# Mutating a minibinder against a Ramlibacter surface antigen domain-containing protein

The target is a surface antigen domain-containing protein from Ramlibacter, possibly just one domain of it.

Target sequence: MQPLAWTLLAGLGVACPLAWSQGVRSAQDTPLAMFDDEDIRLMQGAIQQALDSGQRVEWRNDKTRSRGTATPSPAATENCRNLAVENRHKSKVGNMKYQFCKVDGTWKAVS

Starting minibinder sequence: MSIEEELVEIFKGENWLEASIRAIEYLRRAKKEGRKLTREVAERIAEKAAGGDPERAEAIKEFLLAIIEKMEEQ

All structures and binding changes here were predicted by a computational model, not measured.

## Trial 1: p.Leu17Ile/p.Glu69Gln

With p.Leu17Ile/p.Glu69Gln, computed binding went down sharply from the starting design, which remained the parent. Leu17, in the binder's second helix, had rested against target Tyr98. Isoleucine kept that contact and reached Met43, but the binder shifted and its Phe63 lost target Leu32. In the fourth helix, Gln69 gave up glutamate's faint touch on target Lys92. Isoleucine branches closer to the backbone than leucine, which may have unsettled the fit.

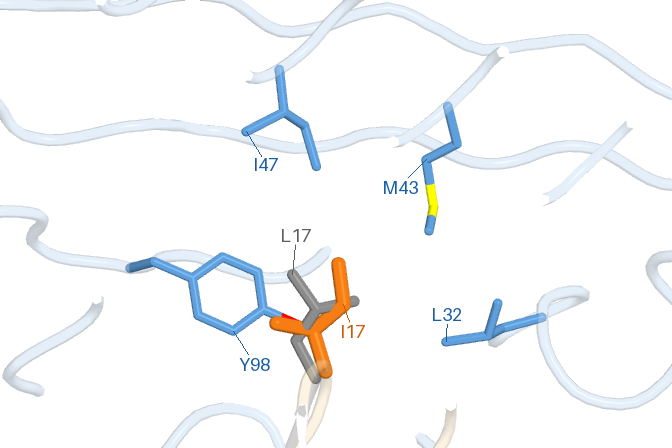
The p.Leu17Ile site near target Met43 and Tyr98, with the old binder laid onto the new pose (old side chain gray, new orange, target blue). Only one of the repeated predictions is pictured each time, with dashes for its possible hydrogen bonds; a bond that most other predictions lack is treated as absent in the text.

## Trial 2: p.Asn15Asp/p.Leu17Val

The p.Asn15Asp/p.Leu17Val variant was expected to be a much weaker binder and could not be placed reliably on the target. The parent's loop residue Asn15 lay against target Ala109 and hydrogen-bonded to its backbone. Aspartate lacks asparagine's hydrogen-bond donor, and valine has less reach toward target Tyr98 than leucine; either could have mattered.

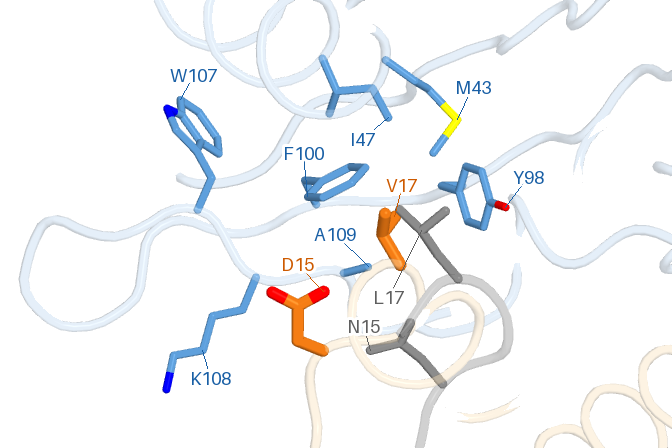
The p.Asn15Asp/p.Leu17Val sites with target Tyr98, Phe100 and Ala109.

## Trial 3: p.Asn15Pro/p.Met71Leu

Computed binding went up with p.Asn15Pro/p.Met71Leu, and this variant became the parent. Pro15 gave up the hydrogen bond but lay against both Ala109 and Val110 of the target. Its rigid, nonpolar ring may suit that surface and steady the loop. Binder position 71, in the fourth helix, made no lasting target contact with either residue, although an indirect contribution remained possible.

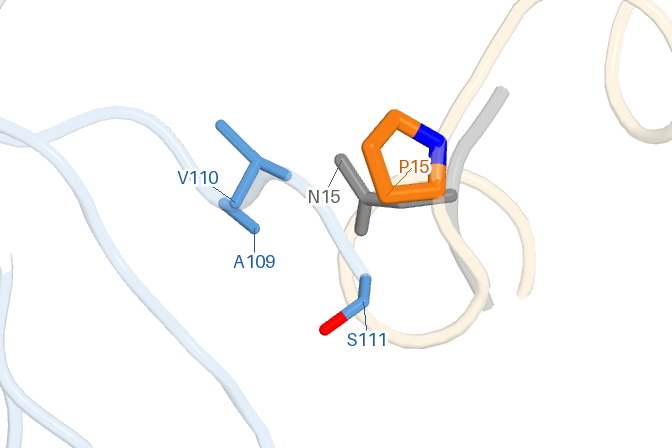
The p.Asn15Pro site beside target Ala109, Val110 and Ser111.

## Trial 4: p.Trp16Asn/p.Leu17Val

Introducing p.Trp16Asn/p.Leu17Val sent computed binding far down and left the binding orientation uncertain. In the new parent's second helix, Trp16 hydrogen-bonded to target Asp29 and leaned on Met96, while Leu17 met Tyr98 and Phe100. Shrinking both probably left too little nonpolar surface against the target's strands.

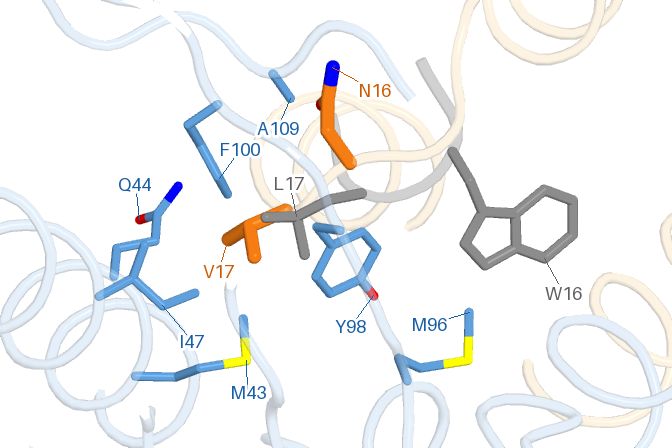
The p.Trp16Asn/p.Leu17Val variant laid onto the earlier pose, near target Met96, Tyr98 and Phe100.

## Trial 5: p.Pro15Gly/p.Ile24Phe

A much weaker binder was predicted for p.Pro15Gly/p.Ile24Phe, with no dependable model of the complex. Glycine removed the ring that had met target Ala109 and Val110. Ile24, in the binder's second helix, had nestled against target Leu32 and Ile40, where phenylalanine may have been too bulky.

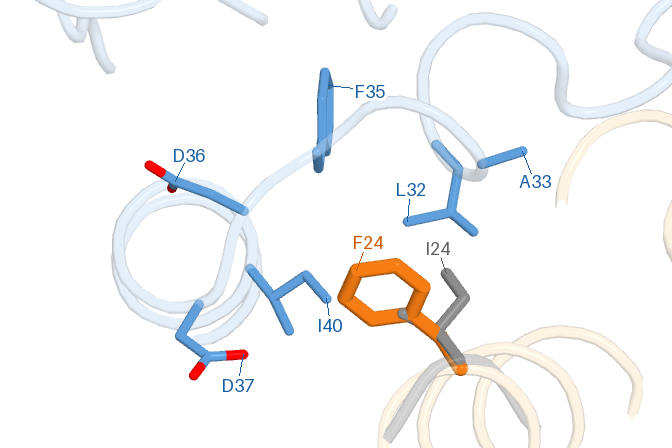
The p.Ile24Phe site near target Leu32 and Ile40, with the variant laid onto the earlier pose.

## Trial 6: p.Pro15Asn/p.Phe63Leu

With p.Pro15Asn/p.Phe63Leu, computed binding went down. The restored Asn15 touched target Ala109 but not Val110. Phe63, in the binder's fourth helix, had covered target Leu32 and Ala33, whereas leucine only grazed Ala33. Binder Trp16 also lost its hydrogen bond to Asp29. The drop was consistent with a useful proline, but did not isolate it.

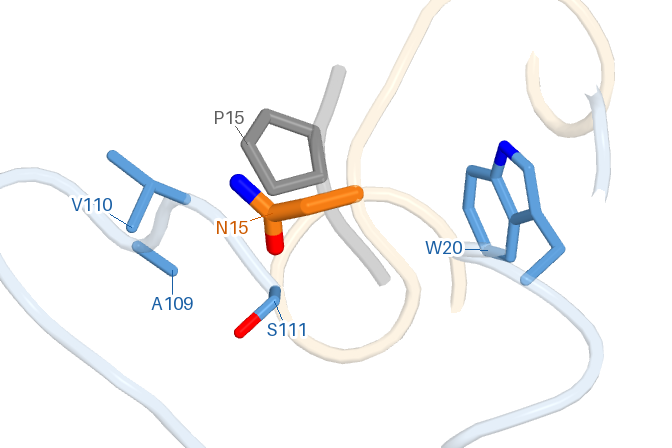
The p.Pro15Asn site beside target Ala109 and Val110.

## Trial 7: p.Phe63Met/p.Ile67Tyr

The p.Phe63Met/p.Ile67Tyr design was expected to be a weaker binder. Met63 met target Asp29 instead of Leu32 and Ala33, and Tyr67, a helical turn away, only brushed the Ala33 that isoleucine had pressed against. Binder Trp16, Ile24 and Ala66 gained contacts with Tyr98, Ala33 and Thr30, respectively, apparently without making up for the looser fourth-helix fit.

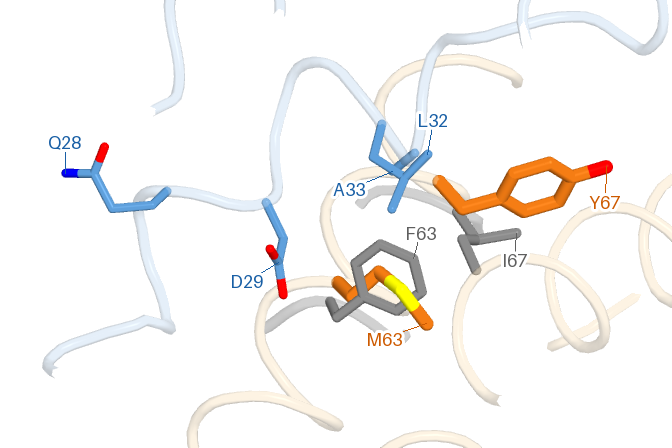
The p.Phe63Met/p.Ile67Tyr sites with target Asp29, Leu32 and Ala33.

## Trial 8: p.Leu17Thr/p.Ala66Ser

Computed binding went down steeply for p.Leu17Thr/p.Ala66Ser, and no trustworthy placement emerged. Threonine offered a short, partly polar side chain where leucine had met target Tyr98 and Phe100. That seemed the likelier cause, since Ala66, in the binder's fourth helix, had only skimmed target Ala33 and Met34.

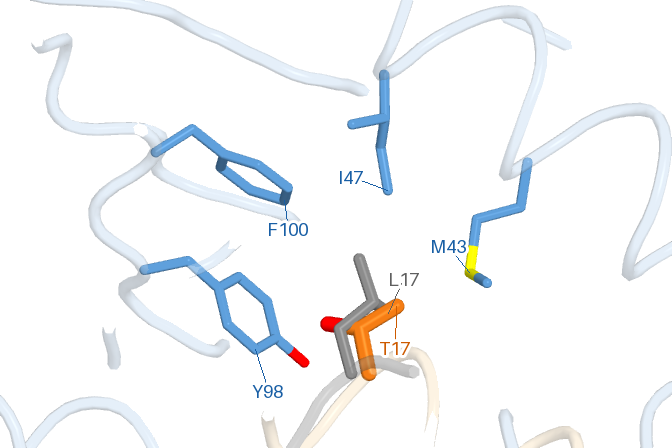
The p.Leu17Thr site with target Tyr98 and Phe100.

## Trial 9: p.Ile21Ser/p.Ala66Met

The model made p.Ile21Ser/p.Ala66Met a far weaker binder and could not settle on its position. Ile21, in the binder's second helix, had lain across target Ile40, Met43 and Gln44. Serine is probably too small and polar to cover that helical surface, while Met66 may have crowded target Ala33 and Met34.

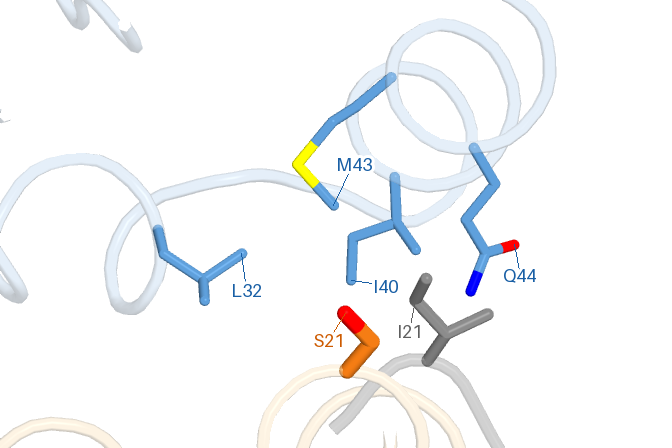
The p.Ile21Ser site facing target Ile40, Met43 and Gln44.

## Trial 10: p.Leu17Asp/p.Phe63Met

For p.Leu17Asp/p.Phe63Met, computed binding went far down and the arrangement of the complex became uncertain. Aspartate put a charge where leucine had met target Tyr98 and Phe100, and burying an unpaired charge is costly. Methionine also removed the ring that had covered target Leu32 and Ala33.

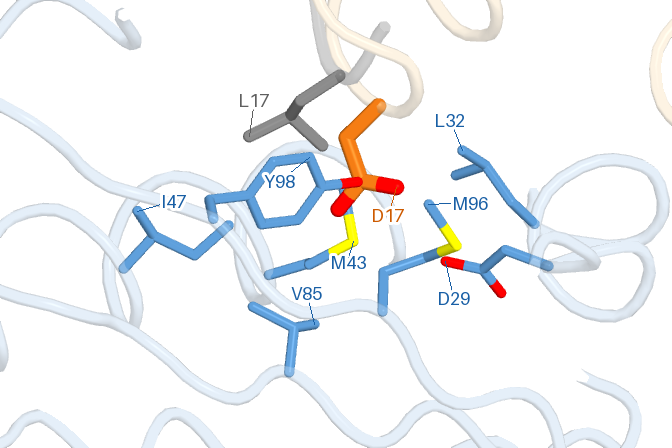
The p.Leu17Asp site near target Met43, Ile47 and Tyr98.

## Trial 11: p.Ala59Val/p.Phe63Gly

The p.Ala59Val/p.Phe63Gly pair gave a much weaker predicted binder, without a reliable docked structure. Glycine left no side chain for target Leu32 and Ala33 and may have loosened the binder's fourth helix. Valine, also a modest helix former, added bulk where Ala59 had grazed target Val24.

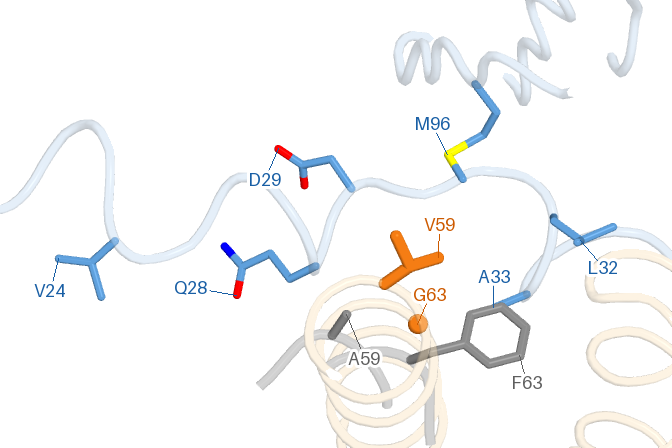
The p.Ala59Val/p.Phe63Gly sites with target Val24, Leu32 and Ala33.

## Trial 12: p.Phe63Tyr/p.Ile67Thr

Computed binding went down with p.Phe63Tyr/p.Ile67Thr. Tyr63 still met target Leu32 and Ala33, and Thr67 still met Ala33. Elsewhere, binder Trp16 gained Tyr98 and Ile24 lost Ile40. These contacts did not clearly explain the result, though two added hydroxyls may have suited this nonpolar patch poorly.

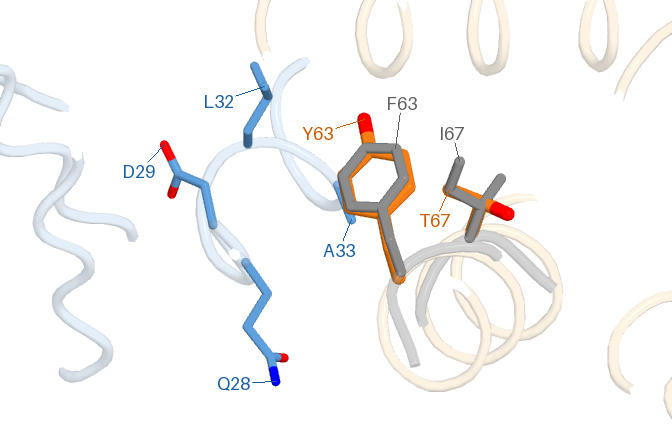
The p.Phe63Tyr/p.Ile67Thr sites with target Leu32 and Ala33.

## Trial 13: p.Leu17Ser/p.Ala59Glu

A far weaker binder was expected from p.Leu17Ser/p.Ala59Glu. Ser17 retained target Tyr98 but no longer reached Phe100, while Glu59 brushed target Ala27 instead of Val24. Touching Tyr98 was apparently no substitute for filling the space beside it with leucine.

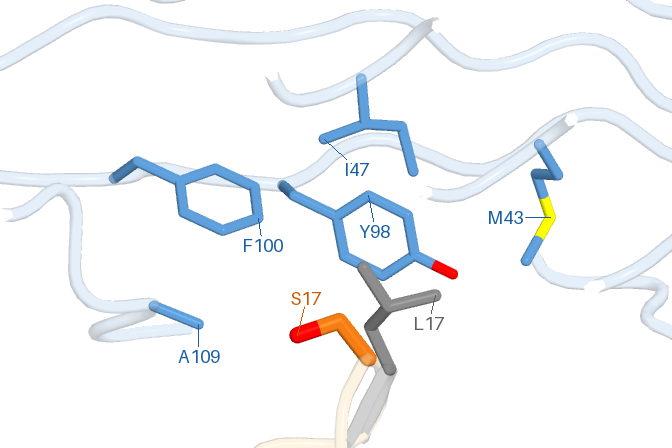
The p.Leu17Ser site with target Tyr98 and Phe100.

## Trial 14: p.Glu62Ser/p.Lys70Ile

With p.Glu62Ser/p.Lys70Ile, both in the binder's fourth helix, computed binding went down. Neither Glu62 nor Ser62 held a target contact here, and Ile70 lay against target Met34 as lysine had. The visible losses were remote: binder Trp16's hydrogen bond to Asp29 and Arg28's contact with Asp36. The local contacts left the decline unexplained.

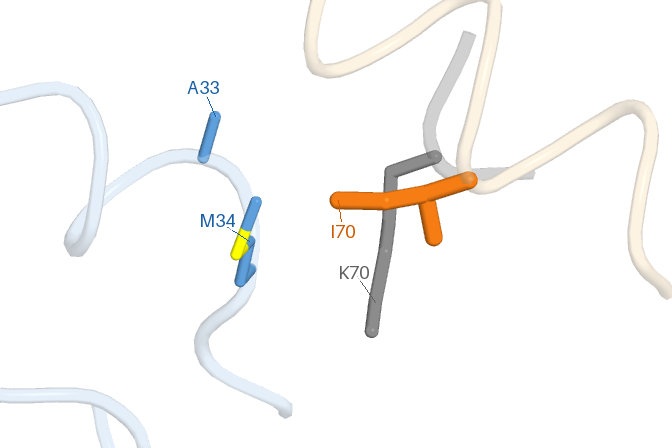
The p.Lys70Ile site beside target Ala33 and Met34.

## Trial 15: p.Leu17Gly/p.Glu18Asp

Computed binding went down heavily for p.Leu17Gly/p.Glu18Asp, and the binder found no convincing position. Glycine stripped away the side chain facing target Tyr98 and Phe100 and may have weakened the second helix. Aspartate kept the charge of neighboring Glu18, which had only grazed target Ala109, so glycine was the stronger suspect.

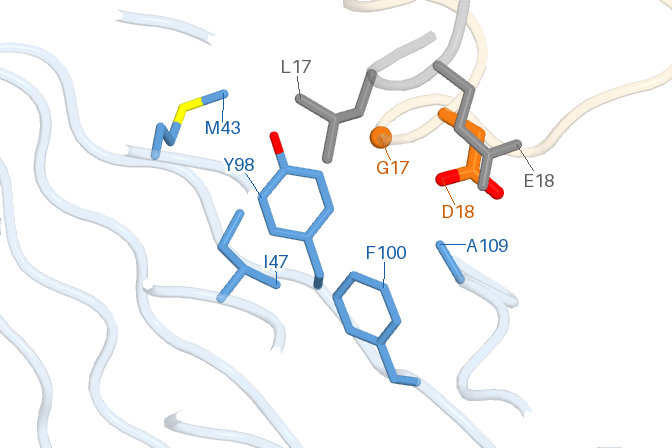
The p.Leu17Gly/p.Glu18Asp sites with target Tyr98, Phe100 and Ala109.

## Trial 16: p.Leu17Val/p.Glu18Leu

The p.Leu17Val/p.Glu18Leu variant was predicted to be a much weaker binder. Val17 kept target Tyr98 but lost Phe100, and Leu18 made no persistent target contact. The binder shifted, and its Arg28 left target Asp36. Valine had now accompanied large drops with three different partners, suggesting that being nonpolar was not enough at position 17.

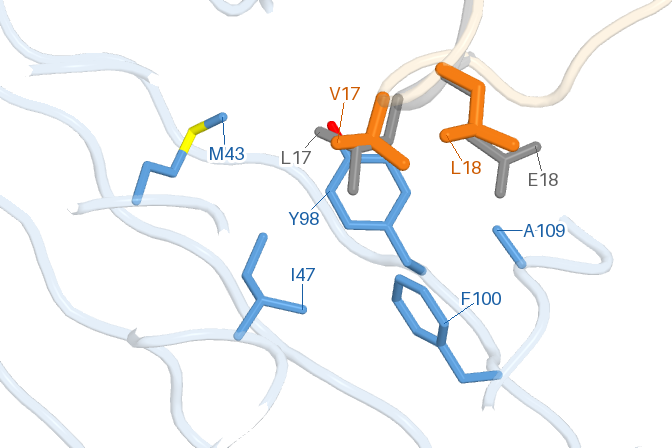
The p.Leu17Val/p.Glu18Leu sites with target Tyr98, Phe100 and Ala109.

## Trial 17: p.Trp16Gln/p.Ala59Ser

With p.Trp16Gln/p.Ala59Ser, computed binding went up, and both mutations joined the parent. Gln16 still lay against target Met96 despite losing tryptophan's hydrogen bond to Asp29. Where alanine had skimmed target Val24, Ser59 hydrogen-bonded to the backbone of Ala27, in a target loop. Binder Ala66 gained Thr30, while Ile24 lost Ile40 and Arg28 lost Asp36. The new hydrogen bond may have helped, and a large aromatic at 16 was evidently dispensable.

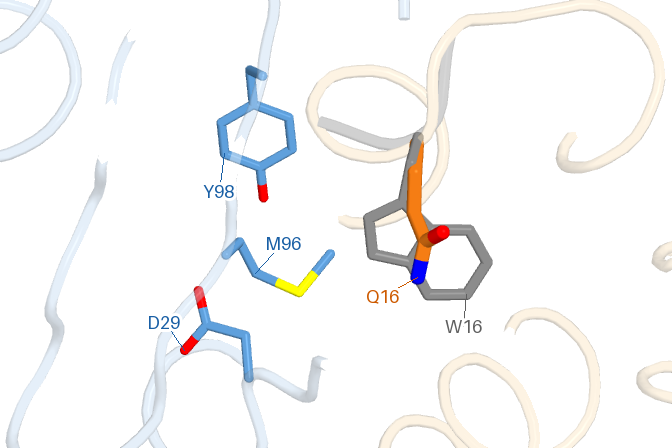
The p.Trp16Gln site with target Asp29, Met96 and Tyr98.

## Trial 18: p.Glu18Asp/p.Phe63Leu

The p.Glu18Asp/p.Phe63Leu design was expected to be a stronger binder and became the parent. Asp18 grazed target Ala109 as glutamate had, and Leu63 only lightly touched Asp29, Leu32 and Ala33. Binder Ile24 gained Ala33, while Ser59 lost its hydrogen bond. These contacts offered no clear reason for the gain. Both mutations had appeared in weaker predicted binders, so their effects may have depended on, or been masked by, other changes.

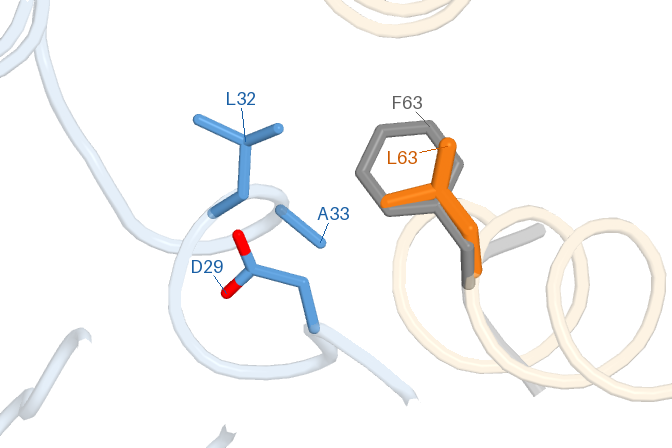
The p.Phe63Leu site with target Asp29, Leu32 and Ala33.

## Trial 19: p.Gln16Ser/p.Ser20Pro

Computed binding went down sharply with p.Gln16Ser/p.Ser20Pro. Ser16 lost target Met96 and only brushed Tyr98. Pro20 met target Leu32 more fully than serine had, but the binder shifted: its Pro15 left Ala109 and Val110, and Ala66 left Thr30. Proline lacks the backbone hydrogen that a helix needs, so it may have distorted the second helix.

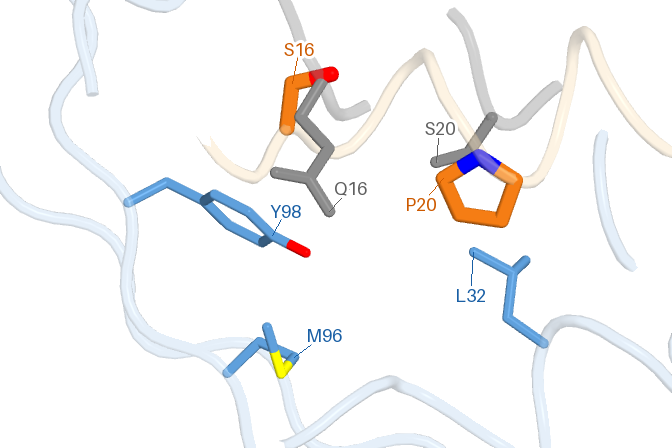
The p.Gln16Ser/p.Ser20Pro sites with target Leu32, Met96 and Tyr98.

## The final design and what the target wants

The best design came from trial 18 and carried p.Asn15Pro/p.Trp16Gln/p.Glu18Asp/p.Ala59Ser/p.Phe63Leu/p.Met71Leu. It was expected to be a much stronger binder than the start, and its interface was modelled with confidence.

Final sequence: MSIEEELVEIFKGEPQLDASIRAIEYLRRAKKEGRKLTREVAERIAEKAAGGDPERAESIKELLLAIIEKLEEQ

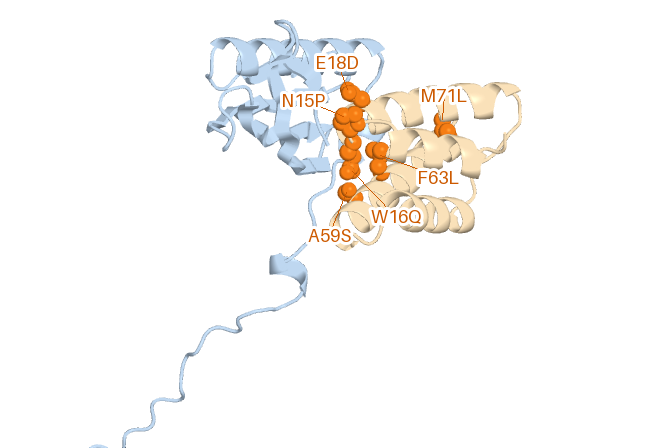
The final complex, with the target pale blue, the binder pale orange and side chains differing from the start as orange spheres.

Because mutations came in pairs, single-position preferences remain inferences. The predictions most consistently favored leucine at binder position 17, against target Tyr98: isoleucine, valine, threonine, serine, aspartate and glycine all accompanied large losses. Nearby, they favored Pro15 against target Ala109, Val110 and Ser111, and a side chain at 16 long enough to lie along Met96, such as glutamine.

Further along the second helix, the favored design kept aliphatic Ile21 against target Ile40 and Gln44, and Ile24 against Leu32 and Ala33. Binder Arg28, never mutated, formed a salt bridge with Asp37 and a hydrogen bond to the Phe35 backbone. In the fourth helix, it kept small Ala66 against target Thr30, nonpolar Ile67 against Ala33 and long Lys70 against Met34. Position 63 accommodated phenylalanine or leucine, depending on context.

The predictions argued against small or polar replacements at 17 and 21, aromatic bulk at 24 or 67, and glycine or proline within the contacting helices. Overall, they favored well-fitted nonpolar side chains on intact helices over simply adding contacts.